Mutations in a minibinder against a Halobacterial output domain-containing protein

The binder covers a largely hydrophobic surface formed by helices of the target and the neighbouring strands and loops, bordered by many acidic side chains. The target is a Halobacterial output domain-containing protein from Caudoviricetes, possibly a single domain of it, and the binder is a helical minibinder of 75 residues.

Target sequence: MTTAVETEPFLIREGSSTYTVEELDMRFLEDVAELSNLVTDAELRDRATDLINSANRAYDDPDLDQEDLLETLEWHVHQAEYLLVDMGFWVEWNDGYVIYREN

Starting binder sequence: SSSEITDIVERIIERIMLLLVAIAEIRRRRLERLRASGGMSEDEEEALERWTGYHAYRYRARRRFLERIRARRRQ

Co-folded model of the target and the binder:
Amino acid sequence: MTTAVETEPFLIREGSSTYTVEELDMRFLEDVAELSNLVTDAELRDRATDLINSANRAYDDPDLDQEDLLETLEWHVHQAEYLLVDMGFWVEWNDGYVIYREN
Amino acid sequence: SSSEITDIVERIIERIMLLLVAIAEIRRRRLERLRASGGMSEDEEEALERWTGYHAYRYRARRRFLERIRARRRQ
């Protein structure tokens, strides 16, 4: 193990597991895709697949810098939230409250 | 099943909360390094405050949503 590396990955603990942000993002997007498979709308499934493809491209890029990482994570979170709403599981309230809906 | 769907939605929301915390902390550490090097401008400090407030708001909103899901499951 070299000691010359100045940049360390950010680690997140979830229960007994520890992930890098990239690993957690991938598992998160896989959950979103799994949920999308429970709806019949092919467009929503395609959007979920597109997010996984986006993450694979980003995290396979050796030139990805920290600002690119933050923008990617933020975009993935926003897109996943929009998908939850479009699938019927989340409604934004105009004062910032979030309401779960199930039809 | 309905239970399976709810479990997946809960896990998604929990992971959103974790990612929001990570995004905020990574940004904070970057700006702390910039501040230590003497390079932080007034604009960068204002951006940090706005960005921190925005992510704190998002975190609270998701926590309230998760609490509502959990309350429904207890019924």
């Amino acid at each position: 193990m070299t000691t010359a590396v100045e940049t360390e990955p950010f680690l997140i603990r979830e229960g007994s597991s520890t992930y890098t942000v990239e690993e957690l993002d991938m598992r998160f997007l896989e959950d979103v895709a799994e949920l999308s498979n429970l709806v019949t709308d092919a467009e929503l499934r395609d959007r979920a697949t597109d997010l996984i493809n986006s993450a694979n491209r980003a995290y396979d890029d050796p030139d990805l810098d920290q600002e690119d990482l933050l923008e990617t994570l933020e975009w993935h979170v926003h897109q996943a939230e929009y998908l939850l709403v479009d699938m019927g599981f989340w409604v934004e309230w105009n004062d910032g409250y979030v309401i779960y809906r199930e039809n | 099943s309905s239970s399976e769907i709810t479990d997946i939605v809960e896990r998604i929301i929990e992971r959103i909360m974790l990612l929001l915390v990570a995004i905020a902390e990574i940004r904070r550490r970057r700006l702390e390094r910039l501040r230590a090097s003497g390079g932080m401008s007034e604009d960068e400090e204002e951006a940090l405050e706005r960005w921190t407030g925005y992510h704190a708001y998002r975190y609270r909103a998701r926590r309230r949503f998760l609490e509502r899901i959990r309350a429904r499951r207890r019924q």

The binder's first helix runs along this surface, from target Leu38 and Phe89 past Phe28 to Leu70 and Phe10. Its second helix meets target Glu74, Glu81 and the region around Trp90 and Tyr100. All structures and outcomes here come from a model's prediction of the interface, not from laboratory measurement. Mutations are always in the binder, and each design is made from and compared with the reference, the best design up to that point.

Design 1. Arg27→Lys is predicted to be tolerated. Both side chains, in the first helix, lie against target Leu70, and lysine keeps the positive charge, which plausibly makes it an adequate substitute. Binder Arg58 loses its salt bridge to target Glu74 without evident cost. The starting design remains the reference.

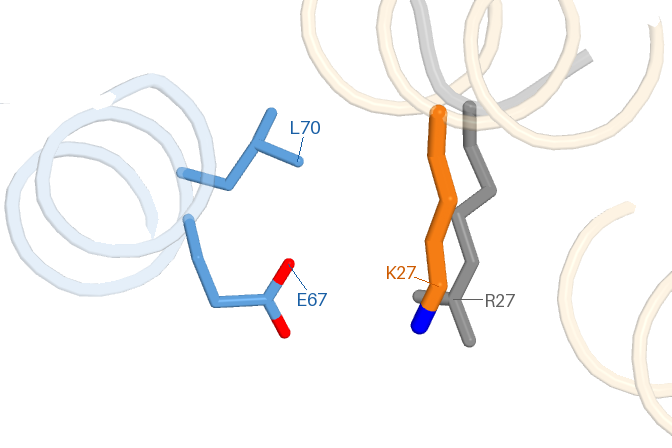
Arg27→Lys beside target Glu67 and Leu70, with the old side chain in gray, the new one in orange and target residues in blue. These views use one predicted model apiece and draw its polar contacts as dashes; only those that persist from model to model count as bonds in the text.

Design 2. Arg29→Gln is predicted to be neutral. Arginine rests on Phe10 in a target loop, whereas the shorter glutamine only grazes it. This contact at the edge of the site seems to contribute little. The reference is unchanged.

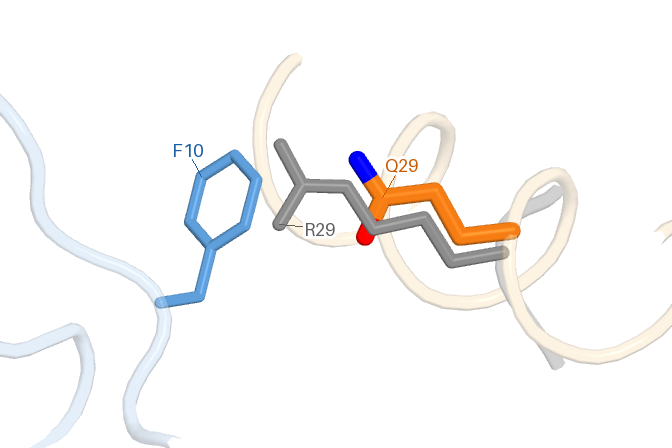
Arg29→Gln with target Phe10.

Design 3. Together, Ile16→Met and Ala61→Ile are predicted to be tolerated. Methionine occupies the same place as isoleucine, against target Phe28, Val77 and Glu81. In the second helix, Ile61 settles onto target Gly96, which alanine scarcely reaches, while several binder contacts with target Trp90 and Ile99 lapse. The pair brings no net benefit and is not kept.

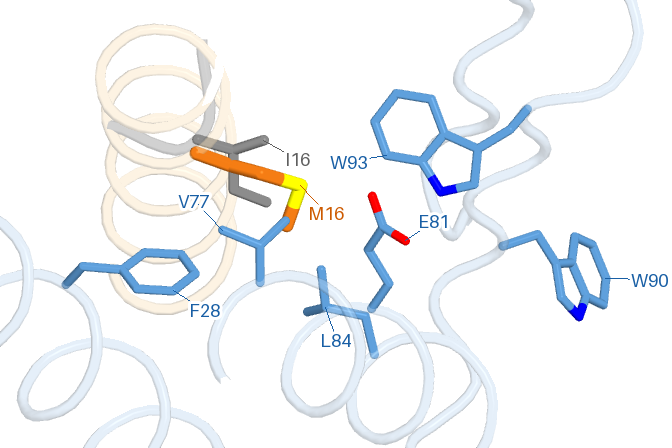
Ile16→Met among target Phe28, Val77, Glu81, Leu84, Trp90 and Trp93.

Design 4. The prediction for Ile12→Phe is that it is damaging. Binder Ile12 sits in a pocket lined by target Phe28, Asp31, Val32, Leu35 and Leu84. Phenylalanine keeps these neighbours and also reaches target Ala80, but binder Val9 parts from target Leu35. The ring may be too bulky to fit without disturbing the helix. Isoleucine stays.

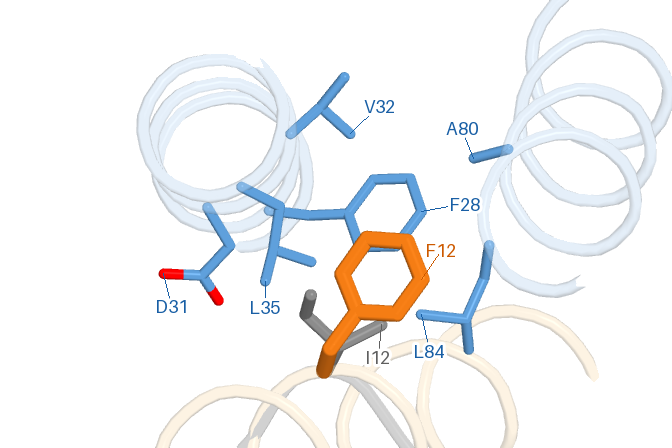
Ile12→Phe with target Phe28, Asp31, Val32, Leu35, Ala80 and Leu84.

Design 5. Tyr54→Asn, in the second helix, is predicted to make no appreciable difference. Tyrosine only brushes target Glu74 and His78, and asparagine has no consistent partner, so there was probably little to lose. The reference stands.

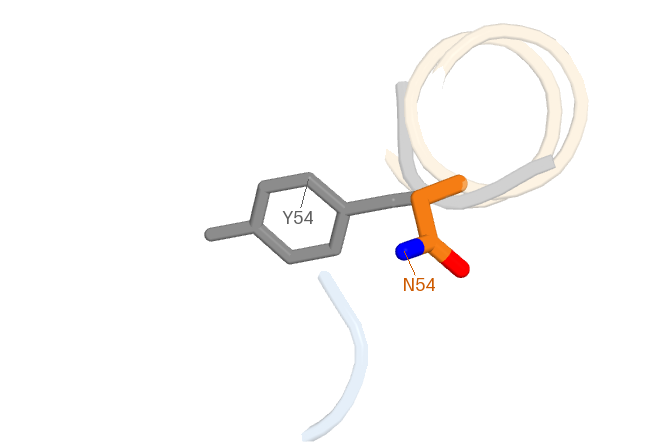
Tyr54→Asn, with the old binder laid onto the new pose and no target residue near enough to draw.

Design 6. Arg62→Asn is predicted to be advantageous. Arginine forms salt bridges with target Glu81 and Glu92 and leans on target Trp90, while asparagine makes a hydrogen bond to Glu81 instead. Elsewhere, binder Leu20 gains contact with target Val77, binder Tyr54 with target His78, and binder Phe65 with target Phe89, although some other contacts lapse. The smaller side chain may let the helices seat better, outweighing the lost charge pairs. This design becomes the reference.

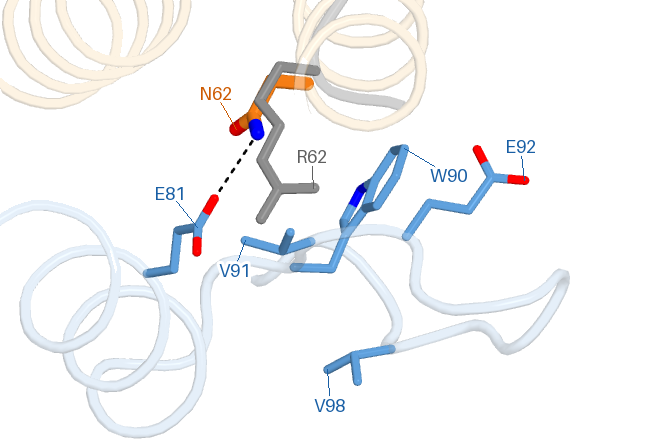
Arg62→Asn with target Glu81, Trp90, Val91, Glu92 and Val98.

Design 7. Arg68→Ala is predicted to be tolerated. In the new reference this second-helix arginine lies against target Trp90. Alanine gives up that contact and nothing else changes, suggesting that it is dispensable in this setting. The mutation is not carried forward.

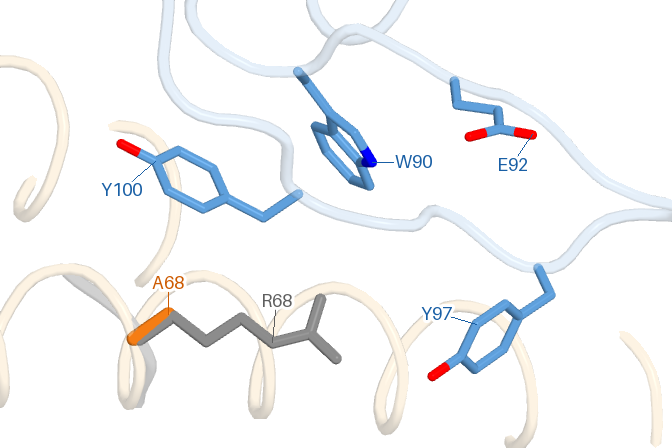
Arg68→Ala near target Trp90, Glu92, Tyr97 and Tyr100.

Design 8. A neutral outcome is predicted for Thr6→Gln. Threonine, near the start of the first helix, hydrogen-bonds to target Tyr100, and glutamine makes no lasting contact. A peripheral hydrogen bond may be worth little when water can replace it. Design 6 remains the reference.

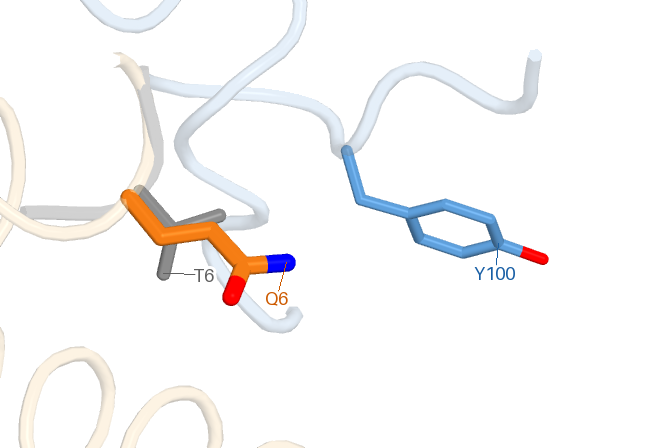
Thr6→Gln with target Tyr100.

Design 9. The combination of Ile5→Arg and Ile12→Met is predicted to be damaging. Arg5 retains isoleucine's contacts with target Leu38 and Phe89 and adds Leu35, but brings a charge to a hydrophobic patch. Met12 keeps its pocket around target Phe28 and extends to Leu84. Either the misplaced charge or the loss of compact, branched side chains could be responsible. Neither mutation is kept.

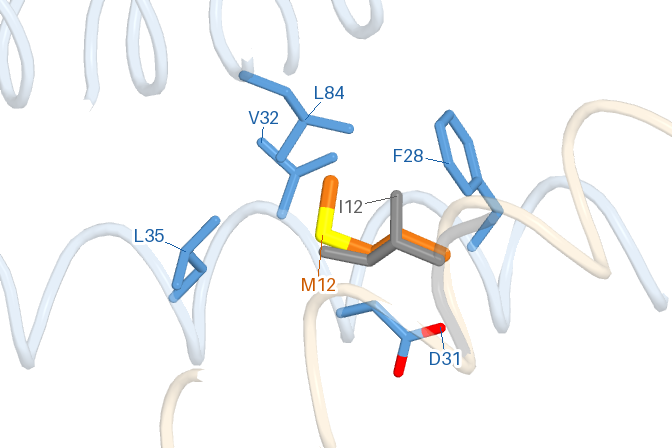
Ile12→Met with target Phe28, Asp31, Val32, Leu35 and Leu84.

Design 10. Arg15→Leu is predicted to be severely damaging. Arginine lays its chain along target Leu24 and Phe28 and forms salt bridges with target Glu14 and Asp31. With leucine the bridges vanish and the binder shifts: Leu15 meets target Phe28, Leu51 and Ile52, and binder Ile5 leaves target Leu38 and Phe89. The charge pairs probably fix the position of the helix in a way that hydrophobic contact alone cannot. Arginine is retained.

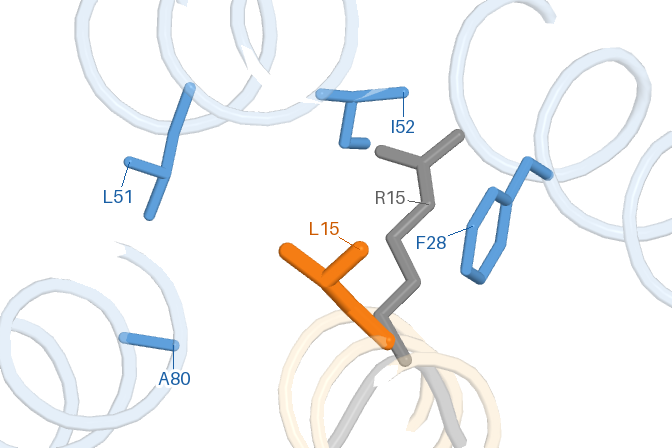
Arg15→Leu with target Phe28, Leu51, Ile52 and Ala80, the old binder laid onto the new pose.

Design 11. Arg58→Gln is predicted to be damaging. From the second helix, arginine bridges target Glu74 and Glu81, and both touches and hydrogen-bonds to target His78. Glutamine, shorter and uncharged, is only in loose reach of target Val77, His78 and Glu81. The loss of this whole network is the likely cause, since the Glu74 bridge has lapsed harmlessly before. The reference is unchanged.

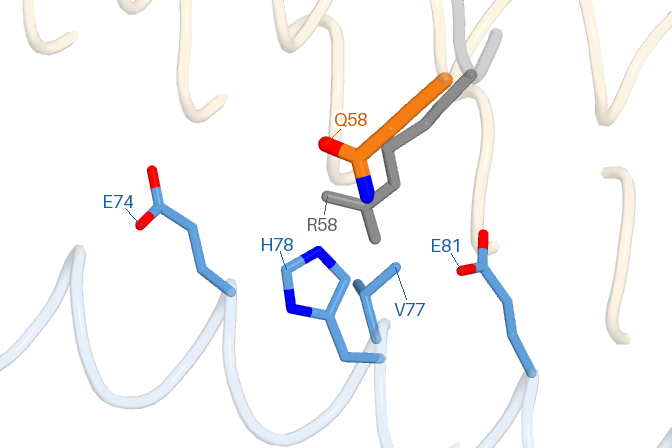
Arg58→Gln with target Glu74, Val77, His78 and Glu81.

Design 12. Ser37→Arg is predicted to leave binding about the same. Neither side chain, late in the first helix, engages the target consistently. Adding positive charge here earns nothing, even against an acidic partner, and serine stays.

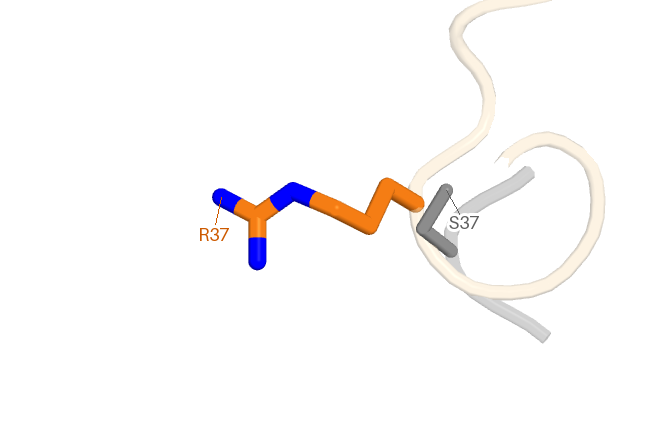
Ser37→Arg, with no target residue near enough to draw.

Design 13. Made together, Ile23→Leu and Arg58→Ala are predicted to be damaging. Leu23 broadens isoleucine's contact with target Leu73 to include Leu70 and Glu74. Ala58 abandons target Glu74, His78 and Glu81, and binder Asn62 loses its hydrogen bond to target Glu81. Design 11 makes the removal of arginine a plausible explanation, but the effect of leucine cannot be separated. Both mutations are dropped.

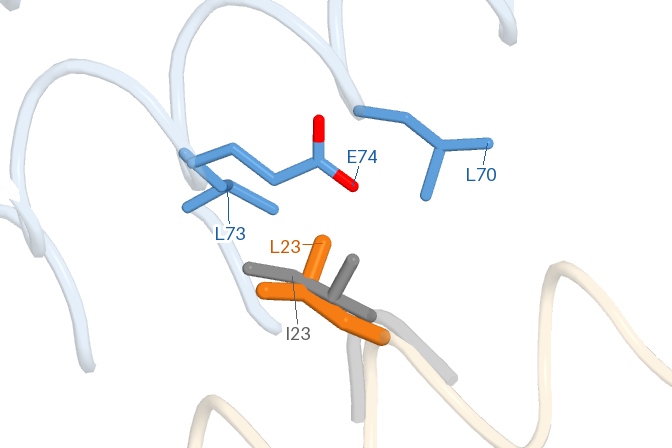
Ile23→Leu with target Leu70, Leu73 and Glu74.

Design 14. Leu20→Lys with Ala61→Gly is predicted to be damaging. Lysine keeps leucine's contact with target Val77 and adds a salt bridge to target Glu81. Gly61 loses alanine's contact with target Glu92 and only skims Asp95. The binder shifts, pulling its Ile16 off target Val77 and bringing its Glu14 near the target's own Glu14. Charge beside the hydrophobic core, or a helix loosened by glycine, could outweigh the new bridge. The reference stands.

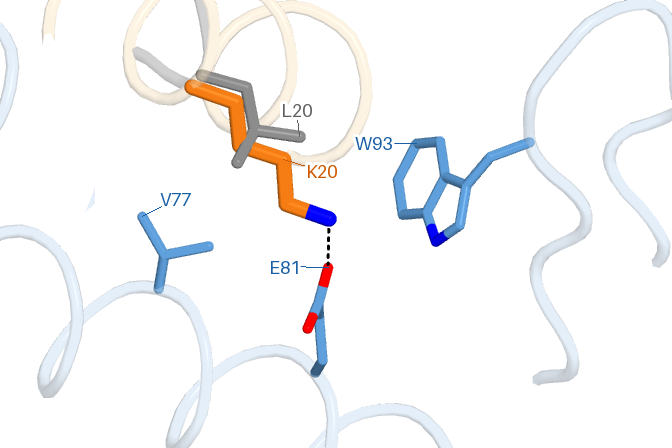
Leu20→Lys with target Val77, Glu81 and Trp93.

Design 15. For Arg58→Asn, the predicted effect is damaging. Asparagine lies against target Trp93 in place of arginine's partners Glu74, His78 and Glu81, and binder Tyr54 and His55 also lose their hold on that target helix. New contacts from binder Val9 and Ile13 to target Tyr100 do not compensate. As with glutamine and alanine, the replacement appears to lack the necessary reach and charge. Arg58 stays.

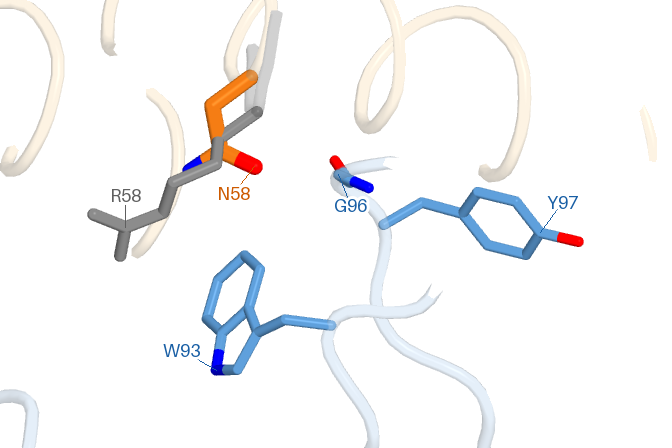
Arg58→Asn with target Trp93, Gly96 and Tyr97, the old binder laid onto the new pose.

Design 16. Ile5→Met is predicted to be damaging. Isoleucine sits between target Leu38 and Phe89, whereas methionine turns to Leu35 and Leu38 and lets go of Phe89. Binder Arg58 also loses part of its network. Since Arg5 kept Phe89 in a design that also suffered, the branched shape of isoleucine may matter more than any single contact. The mutation is discarded.

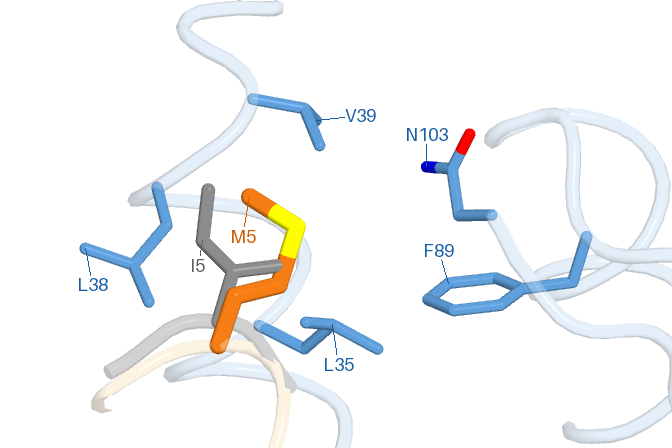
Ile5→Met with target Leu35, Leu38, Val39, Phe89 and Asn103.

Design 17. The pair Ile16→Met and Met17→Phe is predicted to be advantageous. Met16 keeps target Phe28 and Val77 and adds Glu81. Phe17 meets target Trp93, where methionine had no regular partner. Binder Val9 and Ile13 gain target Tyr100, while binder Tyr54 and His55 release target His78 and Glu74. The aromatic contact is an attractive explanation, given that Met16 was part of a neutral pair in design 3, but neither mutation is tested alone. This design becomes the reference.

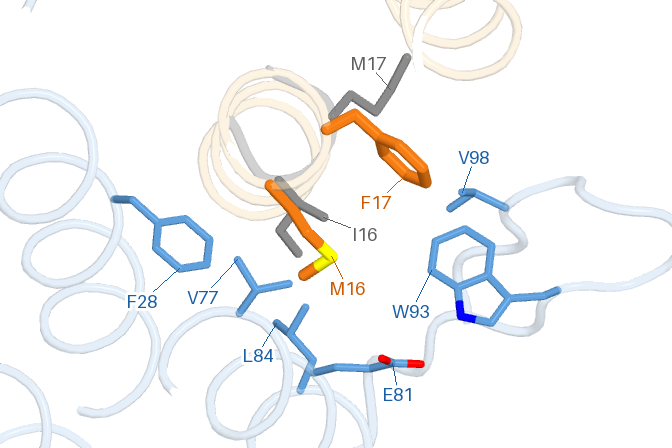
Ile16→Met and Met17→Phe with target Phe28, Val77, Glu81, Leu84, Trp93 and Val98.

Design 18. Ile23→Val combined with Arg68→Ala is predicted to be strongly damaging. Valine keeps isoleucine's neighbours, target Leu70, Leu73 and Glu74. Arg68 now only grazes target Asp95 and Gly96, and alanine has no partner. Binder Arg72 loses its packing against target Tyr100. These small changes do not explain so large an effect. Valine may underfill its site, but Ala68 was tolerated only in an earlier reference, so neither can be singled out. Both are rejected.

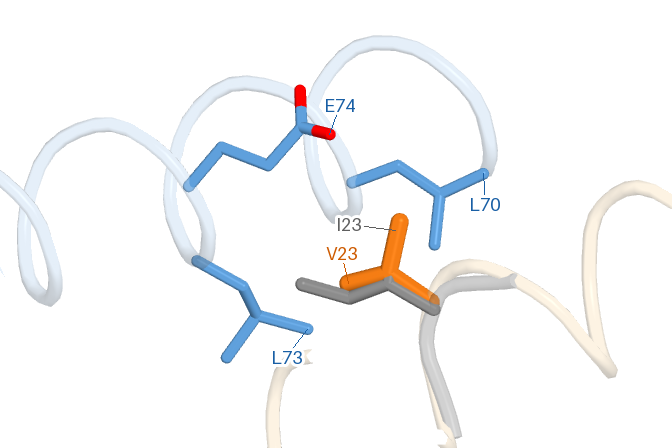
Ile23→Val with target Leu70, Leu73 and Glu74.

Design 19. Arg64→Glu is predicted to be severely damaging. Neither side chain at this second-helix position holds a stable contact with the target. Binder Phe65 gains target Val98 and binder Arg72 slips off the ring of target Tyr100, which hardly accounts for the outcome. Reversing the charge may cause longer-range repulsion from the acidic target or unsettle the binder's own fold. The reference is unchanged.

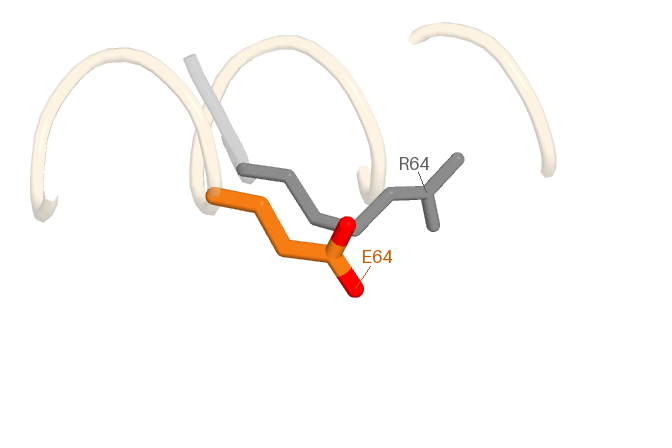
Arg64→Glu, with the old binder laid onto the new pose and no target residue near enough to draw.

The best design overall is design 17, which carries Ile16→Met, Met17→Phe and Arg62→Asn. It is predicted to bind better than the starting design, and its interface is modelled with confidence.

Final binder sequence: SSSEITDIVERIIERMFLLLVAIAEIRRRRLERLRASGGMSEDEEEALERWTGYHAYRYRANRRFLERIRARRRQ

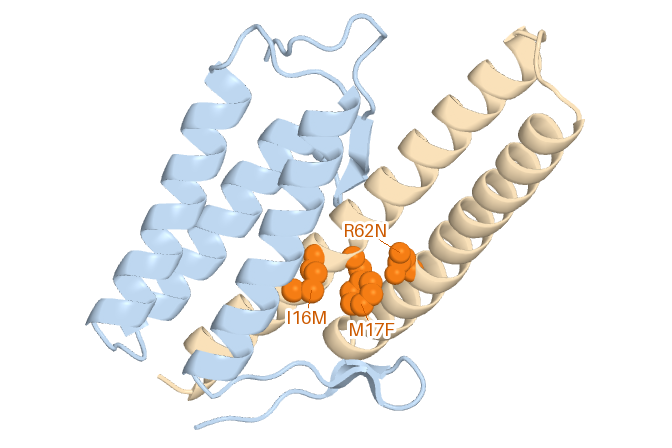
The final complex, with the target in pale blue, the binder in pale orange and side chains that differ from the start as orange spheres.

The predictions favor a binder whose first helix carries the interface with closely fitted hydrophobic side chains. Isoleucine is preferred at binder position 5, against target Leu38 and Phe89, and at binder position 12, in the pocket by target Phe28 and Leu35. Binder Met16 and Phe17 are favored as a pair, covering target Val77 and Trp93. Binder Leu19, Leu20 and Ile23 continue the stripe toward target Leu70, although Leu19 is untested and the other two were changed only alongside other mutations.

Positive charge is favored at particular places, most clearly binder Arg15, between target Glu14 and Asp31. In the second helix, arginine is preferred at position 58 and fares far better than glutamate at position 64, though neither has a steady contact in the final model. Asparagine is preferred to arginine at position 62. Binder positions 6, 27, 29, 37 and 54 accept the substitutions tried without gain. The predictions argue against extra bulk at position 12, a flexible side chain at position 5, removal of Arg15 or Arg58, and negative charge at position 64. They also caution against judging a mutation by the contacts it adds, because fit and the seating of the whole helix appear to matter more.